Mutating a minibinder against a gamma-glutamylcyclotransferase family protein

The target, a gamma-glutamylcyclotransferase family protein from Methylococcaceae (possibly one domain of it), was: MSRTYKIFAYGSLINQNSLTRTVPEARNIMPVKTRGLKRVFNLASTYRYDEQHQAPVCVLNAEVTDPAHVMNGICFEMDEQSLDRLLARESGYDFCPITAFGYYDETEIINAYYFKARDFEPYRYLSSSKAQAHYLNLCLSGCSVFGQPFMDDFISSTSFWDIDQDGQKAIWQEHF

The starting binder, 63 residues long, was: MKLSKKFQRELQEMMDVIKNGVDENGNELEEMLIEQRKDSKGRKSYKLTFRFSDGKVIEIKDD

This is the structural model for those sequences.
């Protein structure tokens, strides 16, 4: 058996169906949290596309931030072959070390890795977009299997690049 | 920053809907939208919107 790597996932891979589709060999999925990373909508997808708006879907990325900032997600294990396949696909990401902690037991320390997008122009969350809403739905439905406190933490630890820049961009969108 | 108690309670009532993809009457959950607002003091507030196959819309807001 090849080496095993522990991966911290903070976005759509929290959804176990999405995880299985992407990493069929993923195992030992567990809820965790990290310090010093923020979850941020700031990245244009390379393949998720909103035909209605003729624009890429905005997807989640992780950025280094205040060491006191807590972000939840999952850890899972994969073998080296699966990791090599992911790294070949994800050429626009850095593979970065991070210490994670058990969501329910902080004495459980996990030395993991996460993907951080590099060399990109910050991108806005799409308003009134079904494709954008679908991406969010994947994330939130994925969180639901870990319980309400986990979903609350996901929502409250997620940032939007454009709102962080503008400071008061509260947008009430018209419903469909 | 923590979500308001009202928001948390209303979200708790929606957990089965989110998990199962249907409401209590069998209508499918078609969309979820999240909107975030940040005031001049850096305080964040959230709105989560659920749209169902029968046209029902449920909103959960801070405040």
């Amino acid at each position: 058996m090849s080496r095993t790597y522990k991966i911290f996932a903070y976005g759509s891979l929290i959804n176990q169906n999405s995880l299985t589709r992407t990493v069929p060999e993923a195992r030992n999925i567990m809820p965790v949290k990290t310090r010093g990373l923020k979850r941020v909508f700031n990245l244009a997808s390379t393949y998720r596309y909103d035909e209605q708006h003729q624009a890429p879907v905005c997807v989640l990325n992780a950025e280094v931030t205040d060491p006191a900032h807590v972000m939840n997600g999952i850890c899972f294990e994969m073998d080296e072959q699966s990791l090599d396949r992911l790294l070949a696909r994800e050429s626009g990401y850095d593979f970065c070390p991070i210490t994670a902690f058990g969501y329910y037991d902080e004495t459980e320390i996990i030395n993991a890795y996460y993907f951080k997008a590099r060399d990109f122009e910050p991108y806005r969350y799409l308003s009134s977009s079904k494709a954008q809403a679908h991406y969010l739905n994947l994330c939130l439905s994925g969180c639901s299997v870990f319980g309400q406190p986990f979903m609350d933490d996901f929502i409250s630890s997620t940032s939007f690049w454009d709102i962080d820049q503008d400071g008061q961009k509260a947008i009430w969108q018209e419903h469909f | 920053m923590k979500l308001s108690k009202k928001f948390q309670r209303e979200l708790q009532e929606m957990m089965d809907v989110i998990k199962n993809g249907v409401d209590e009457n069998g209508n499918e959950l078609e969309e979820m939208l999240i909107e975030q607002r940040k005031d001049s003091k850096g305080r964040k507030s959230y709105k989560l919107t659920f749209r169902f196959s029968d046209g029902k819309v449920i909103e959960i807001k801070d405040d």

The site lay near the target's C terminus. The binder's first helix met target helix residues, including L140, S144, M151 and D152, while its strands reached L136, I155, F160 and W172. All structures and binding outcomes here were computer predictions, not measurements. Each mutant was built on, and compared with, the best design so far, called the template.

The first mutant carried E35->Q, K38->I and D39->N. Of the old residues, only E35 had held a steady contact, against target W172. The mutations left predicted binding about where it was and were not kept. Q35 merely grazed W172 and I38 brushed target K169, suggesting that the lost charges had mattered little.

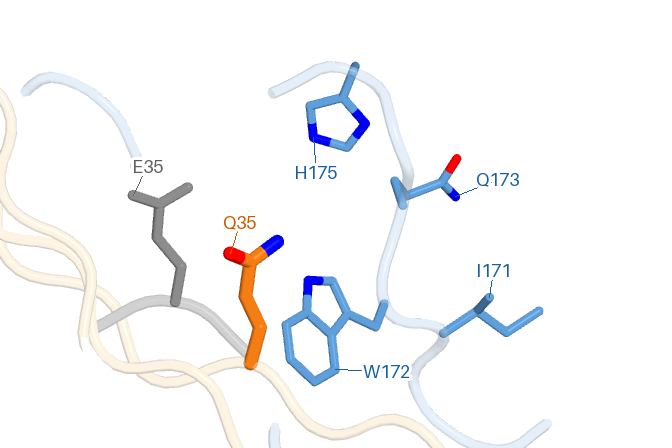
E35->Q near target W172 and Q173, with the old side chain gray, the new one orange and target residues blue. Throughout, dashed lines are the polar contacts of just the one model drawn; the text follows the consensus of the predictions, so the two can differ.

Next came I34->A and D39->E. I34 had rested on target L136, I155 and F160, while D39 had no steady partner. Predicted recognition of the target was much poorer, and no reliable bound arrangement emerged. Alanine may have covered too little of that hydrophobic patch, though it was not tested alone.

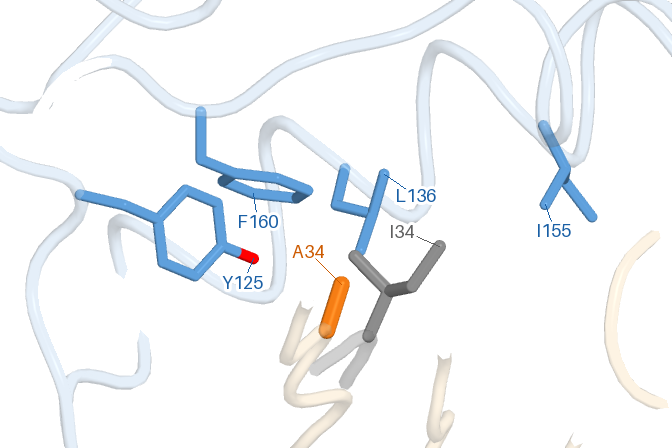
I34->A beside target L136, I155 and F160.

Q8->S and L11->H altered the first helix, where Q8 had met target D152 and L11 had met M151. With both installed, the binder was predicted to be far inferior. The model could not place it with confidence, perhaps because polar histidine was a poor partner for methionine.

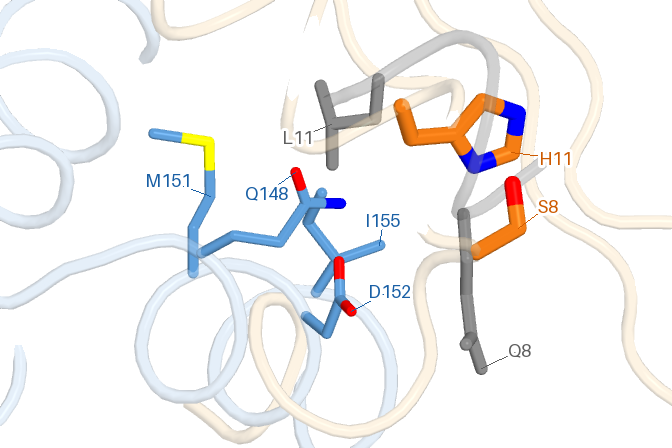
L11->H and Q8->S facing target M151 and D152.

Another mutant combined L3->V, M32->F and R51->P. L3 had lain against target D152 and I155, M32 against N137 and L140, and R51 against nothing consistently. The calculations indicated that the set strongly disfavored complex formation, leaving no dependable pose. Proline, which lacks a backbone NH, may have disrupted the second strand, but either other mutation could have contributed.

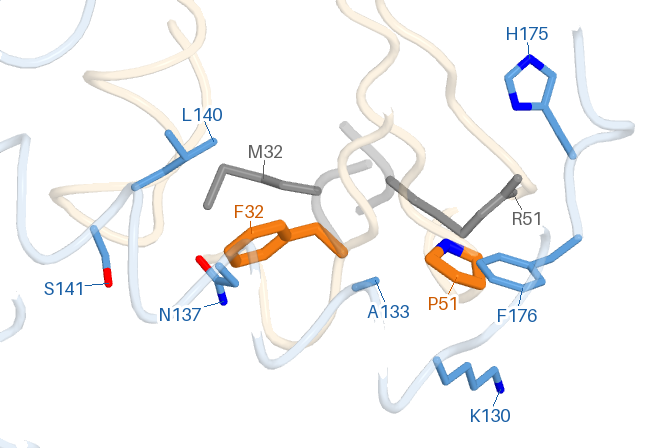
M32->F and R51->P, with target N137, L140 and F176.

Q8->L, M32->L and E35->Q replaced side chains that had touched target D152, N137 and L140, and W172, respectively. Placed in the template, they shifted predicted binding unfavorably, and the docking became uncertain. One possible cost was putting leucine, which cannot hydrogen-bond through its side chain, beside charged D152.

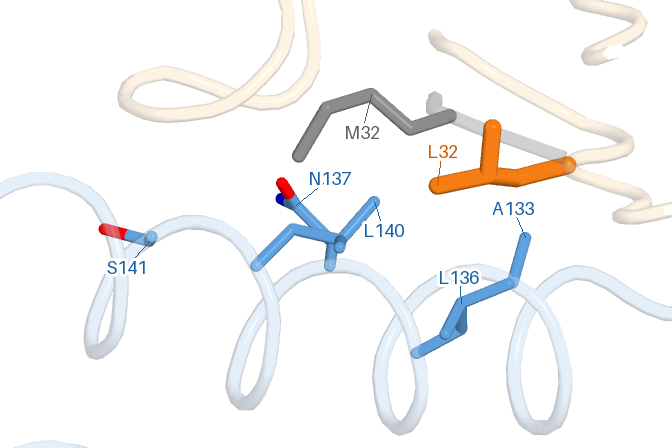
M32->L among target L136, N137 and L140.

L3->V and I34->R changed both aliphatic residues that had leaned on target I155, with I34 also covering L136 and F160. In this mutant, computed recognition was far poorer, with no convincing complex. Burying arginine's charge among those nonpolar groups was probably costly, although the shorter valine was also a suspect.

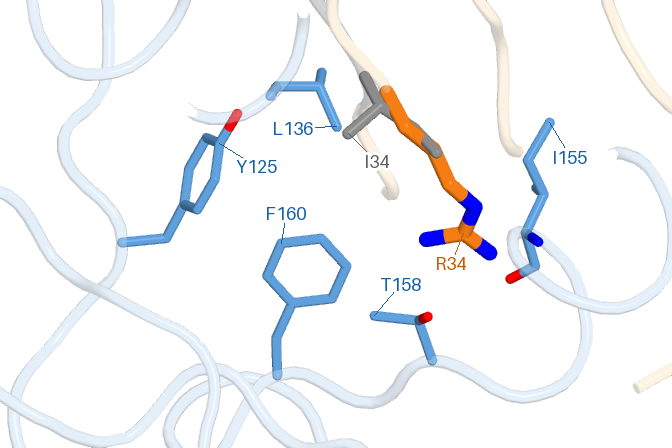
I34->R near target L136, I155 and F160.

Q8->I and K47->W replaced residues that had contacted target D152 and W172, respectively. The model expected a much inferior binder and found no trustworthy pose. Position 8 had again lost its polar group, and tryptophan may have been too bulky at 47, but these effects could not be separated.

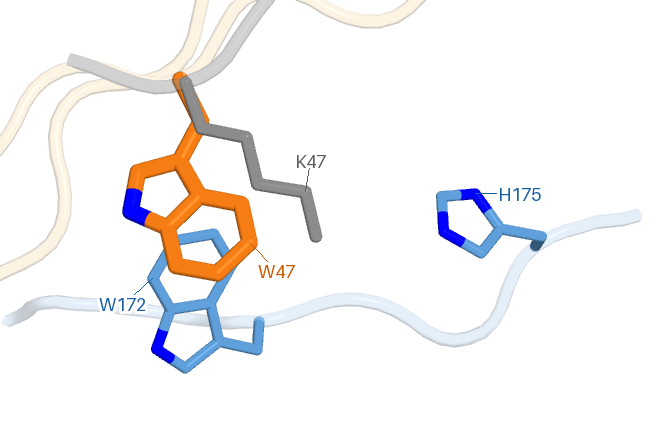
K47->W beside target W172 and H175.

M15->L was paired with Q36->I. M15 had sat against target S144 and M151, and Q36 had just reached T158. The calculations rated the pair roughly neutral toward complex formation, so the template stood. L15 kept M151 but lost S144, while I36 skimmed T158 and W172. Preserving the nonpolar contact with M151 apparently sufficed.

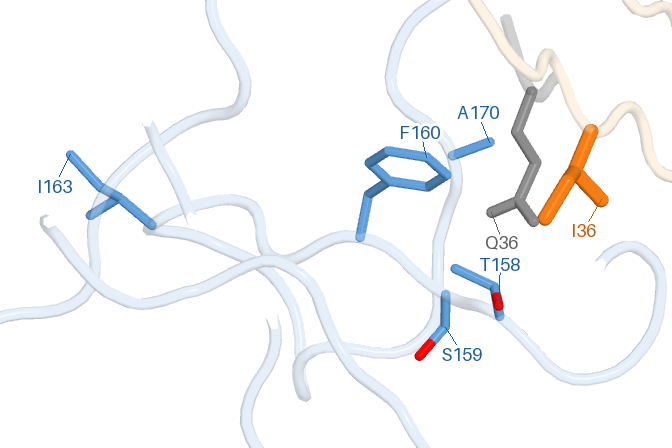
Q36->I near target T158, S159 and F160.

L11->Y, E31->H and K47->R followed. L11 had touched target M151 and K47 had touched W172, whereas E31 had no regular partner. Together they shifted predicted binding sharply for the worse, leaving the pose unresolved. Tyrosine, like histidine earlier, may have fitted badly where leucine had met M151.

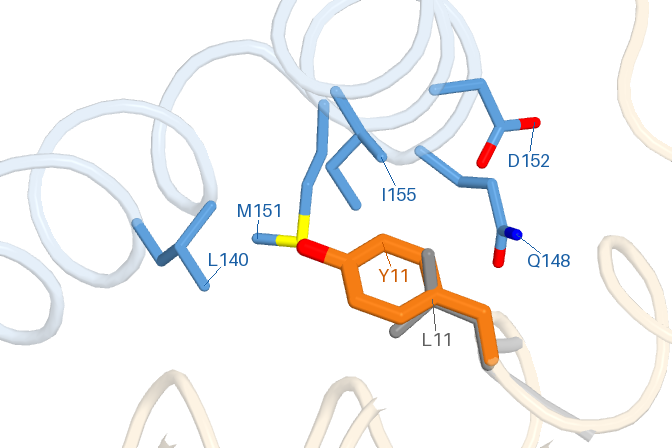
L11->Y facing target M151, D152 and I155.

E30->V was then combined with M32->L and E35->Q. E30 had lacked a steady contact, M32 had lain on target N137 and L140, and E35 on W172. Predicted recognition was far better, and this mutant became the template, carrying all three mutations forward.

V30 rested against target K130 and formed a backbone-to-backbone hydrogen bond with S129. L32 nestled against A133, L136 and N137, its backbone bonding to Y125, while Q35 stayed on W172. Binder F7, Q8 and E28 picked up target I155, Q148 and K130, respectively. The strand seemed to have settled against the target loop. Since M32->L and E35->Q had fared worse alongside Q8->L, the difference could have come from adding valine, retaining Q8, or both.

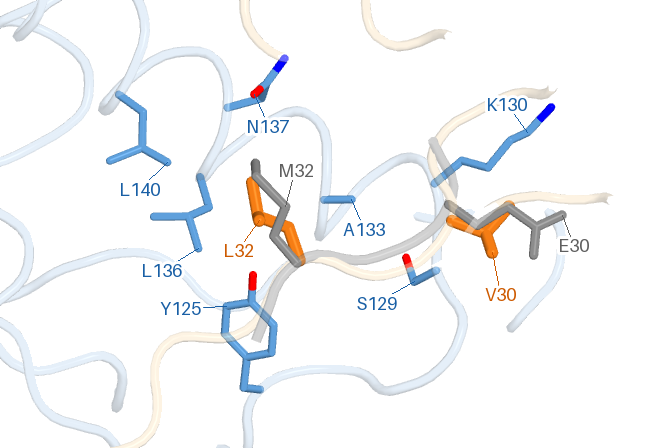
M32->L and E30->V near target Y125, S129, K130 and L136.

On this template came L3->R, E31->I and R37->L. L3 had touched target D152 and I155, E31 had hydrogen-bonded to the S128 backbone, and R37 had lain along W172, Q173 and F176. With these installed, the binder was predicted to be far inferior. R3 retained only D152, I31 touched S128 without the hydrogen bond, and L37 scarcely reached F176. Binder L33 gained target S127, but F7 and Q8 lost contacts, suggesting that several parts of the interface had loosened together.

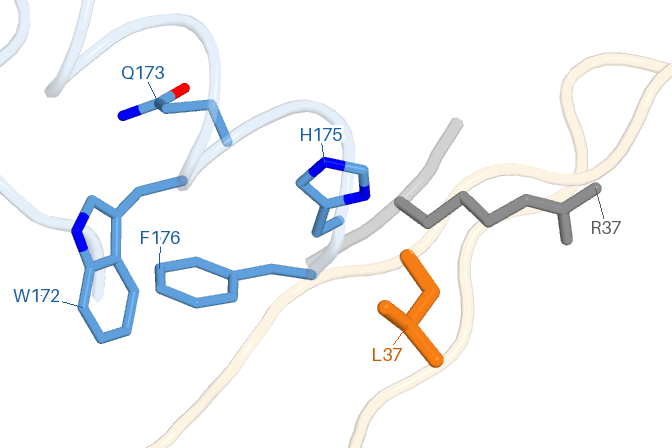
R37->L beside target W172, Q173 and F176.

I34->P was tried with F50->Y. I34 had been covering target L136, I155, T158 and F160, while F50 had no steady contact. The calculations indicated that the pair favored complex formation, and both mutations entered the template. P34 sat against Y125, L136 and F160, and Y50 brushed L140. Binder L3 gained target S156 and L11 gained I155, although Q8 lost its Q148 contact and D152 hydrogen bond, and V30 its bond to S129. Proline's rigid, nonpolar ring may have suited the aromatic patch, but neither mutation was isolated.

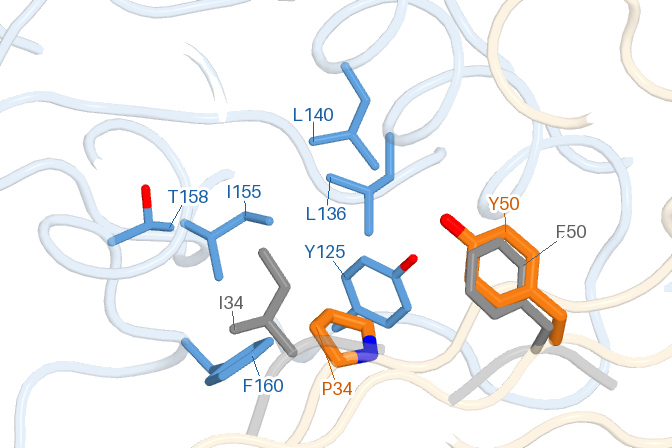
I34->P and F50->Y, with target Y125, L136, L140 and F160.

F7->I, E31->Q and L48->Q came next. F7 had rested on target I155, L48 had grazed it, and E31 had bonded to the S128 backbone. In the template, the trio shifted predicted binding very unfavorably, and no credible pose remained. Thinner nonpolar cover over I155 was a plausible cause, as was losing the charge at 31.

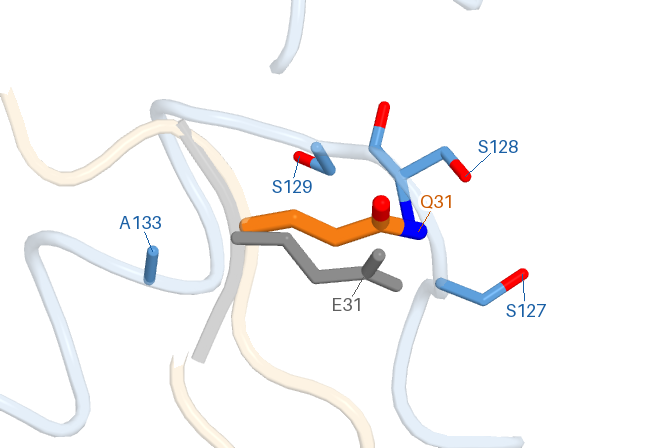
E31->Q beside target S127, S128 and S129.

K5->E and K47->R changed one lysine with no steady contact and another that now lay on target F176. Predicted recognition was essentially intact, and the template was retained. E5 stayed clear of the target and R47 kept F176, presumably because arginine offered a similarly long, positive side chain.

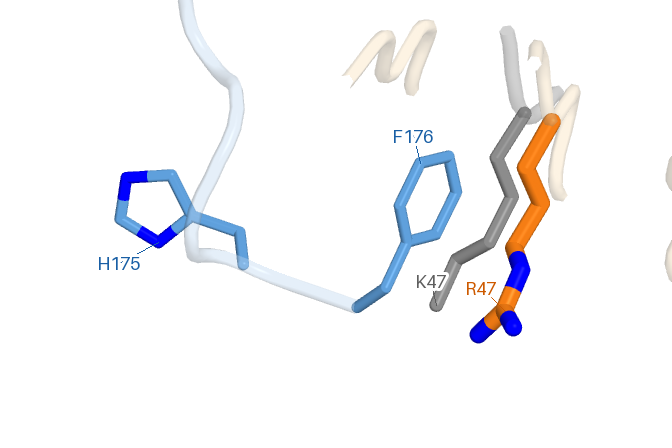
K47->R near target H175 and F176.

Q8->S returned with Q35->K. Q8 had been against target D152, and Q35 had lightly touched F160 and W172. The model expected a roughly equivalent binder, so neither was adopted. S8 hydrogen-bonded to D152 and, through its backbone, to Q148, while K35 met H175. Serine's tolerance here pointed to L11->H as the likelier earlier problem, though the template had since changed.

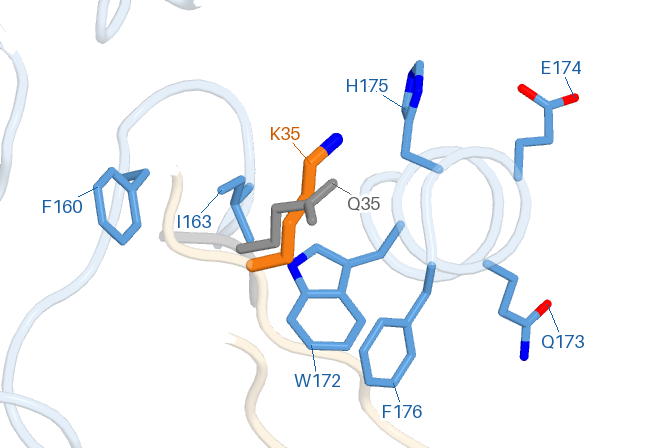
Q35->K near target F160, W172 and H175.

K2->R, G21->D and K47->R were tested together. K2 had no steady partner, G21 had skimmed target N137, and K47 had rested on F176. The calculations showed little effect on complex formation, and the template stayed. D21 hydrogen-bonded to H134 and N137, and binder Q8 regained its bond to D152, but R47 only grazed F176, and L3, L11 and M15 each lost a contact. Gains and losses may have cancelled.

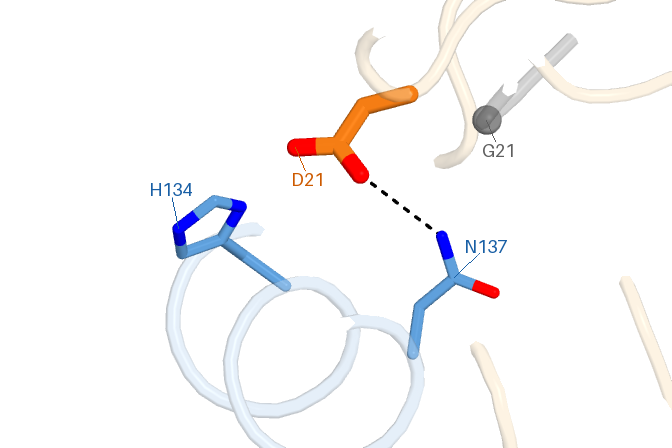
G21->D beside target H134 and N137.

M14->L, at a position without steady target contact, accompanied K47->R, at the lysine on target F176. They left predicted binding about where it was and were not carried forward. L14 remained off the interface and R47 held F176. Binder Q35 gained F176 and Y50 bonded to N137, while M15 lost S144, apparently an even trade.

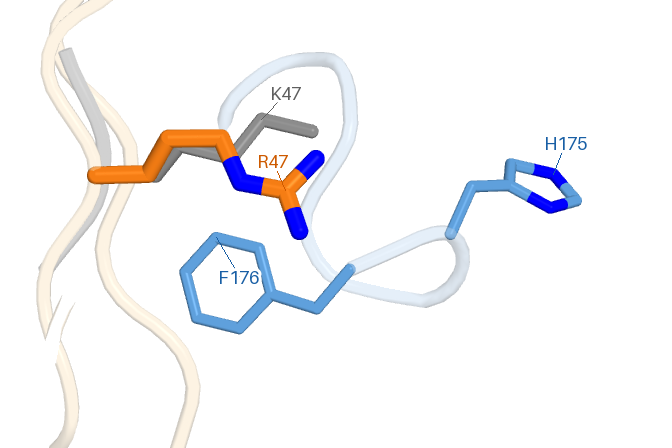
K47->R alongside target H175 and F176.

K2->R was also paired with L48->F. K2 had made no regular contact, and L48 had just reached target I155. Predicted recognition was much poorer, without a reliable pose. Because K2->R had been tolerated before, phenylalanine was the likelier cause. The faint original contact did not explain so large a loss, but the ring may have disturbed the binder's own packing.

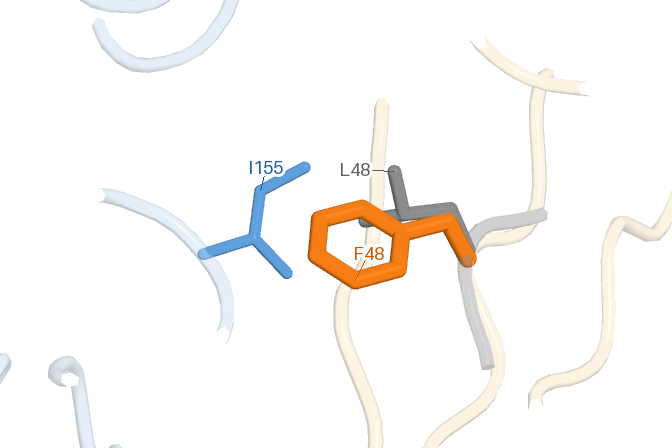
L48->F near target I155.

The best design therefore carried E30->V, M32->L, I34->P, E35->Q and F50->Y, with a confidently modelled interface and far better predicted binding than the start. Its sequence was: MKLSKKFQRELQEMMDVIKNGVDENGNELVELLPQQRKDSKGRKSYKLTYRFSDGKVIEIKDD

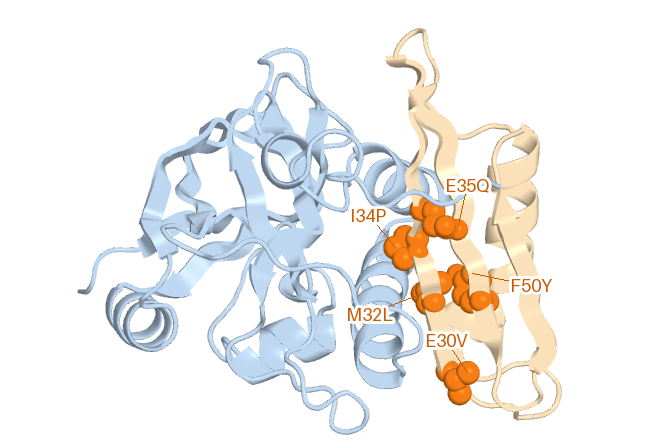
The final complex, with the target pale blue, the binder pale orange and side chains differing from the start as orange spheres.

Overall, the predictions favored nonpolar cover on two target patches. Binder L3, F7, L11, M15 and I18 covered the helical surface around L140, M151 and I155, while L32 and P34 covered Y125, L136 and F160. Polar contacts bordered them: binder E28 formed a salt bridge with target K130, and E31 and Y46 hydrogen-bonded to the backbones of S128 and S156. Long, positive side chains at binder 37 and 47 lay against target F176, with lysine or arginine serving at 47, and glutamine or serine at 8 suited target D152.

The predictions disfavored mutants with aliphatic residues at binder position 8, histidine or tyrosine at 11, alanine or arginine at 34, proline at 51, or replacements of L3, E31 or L48. Each of these came with other mutations, so they were warnings about combinations more than firm rules for single positions.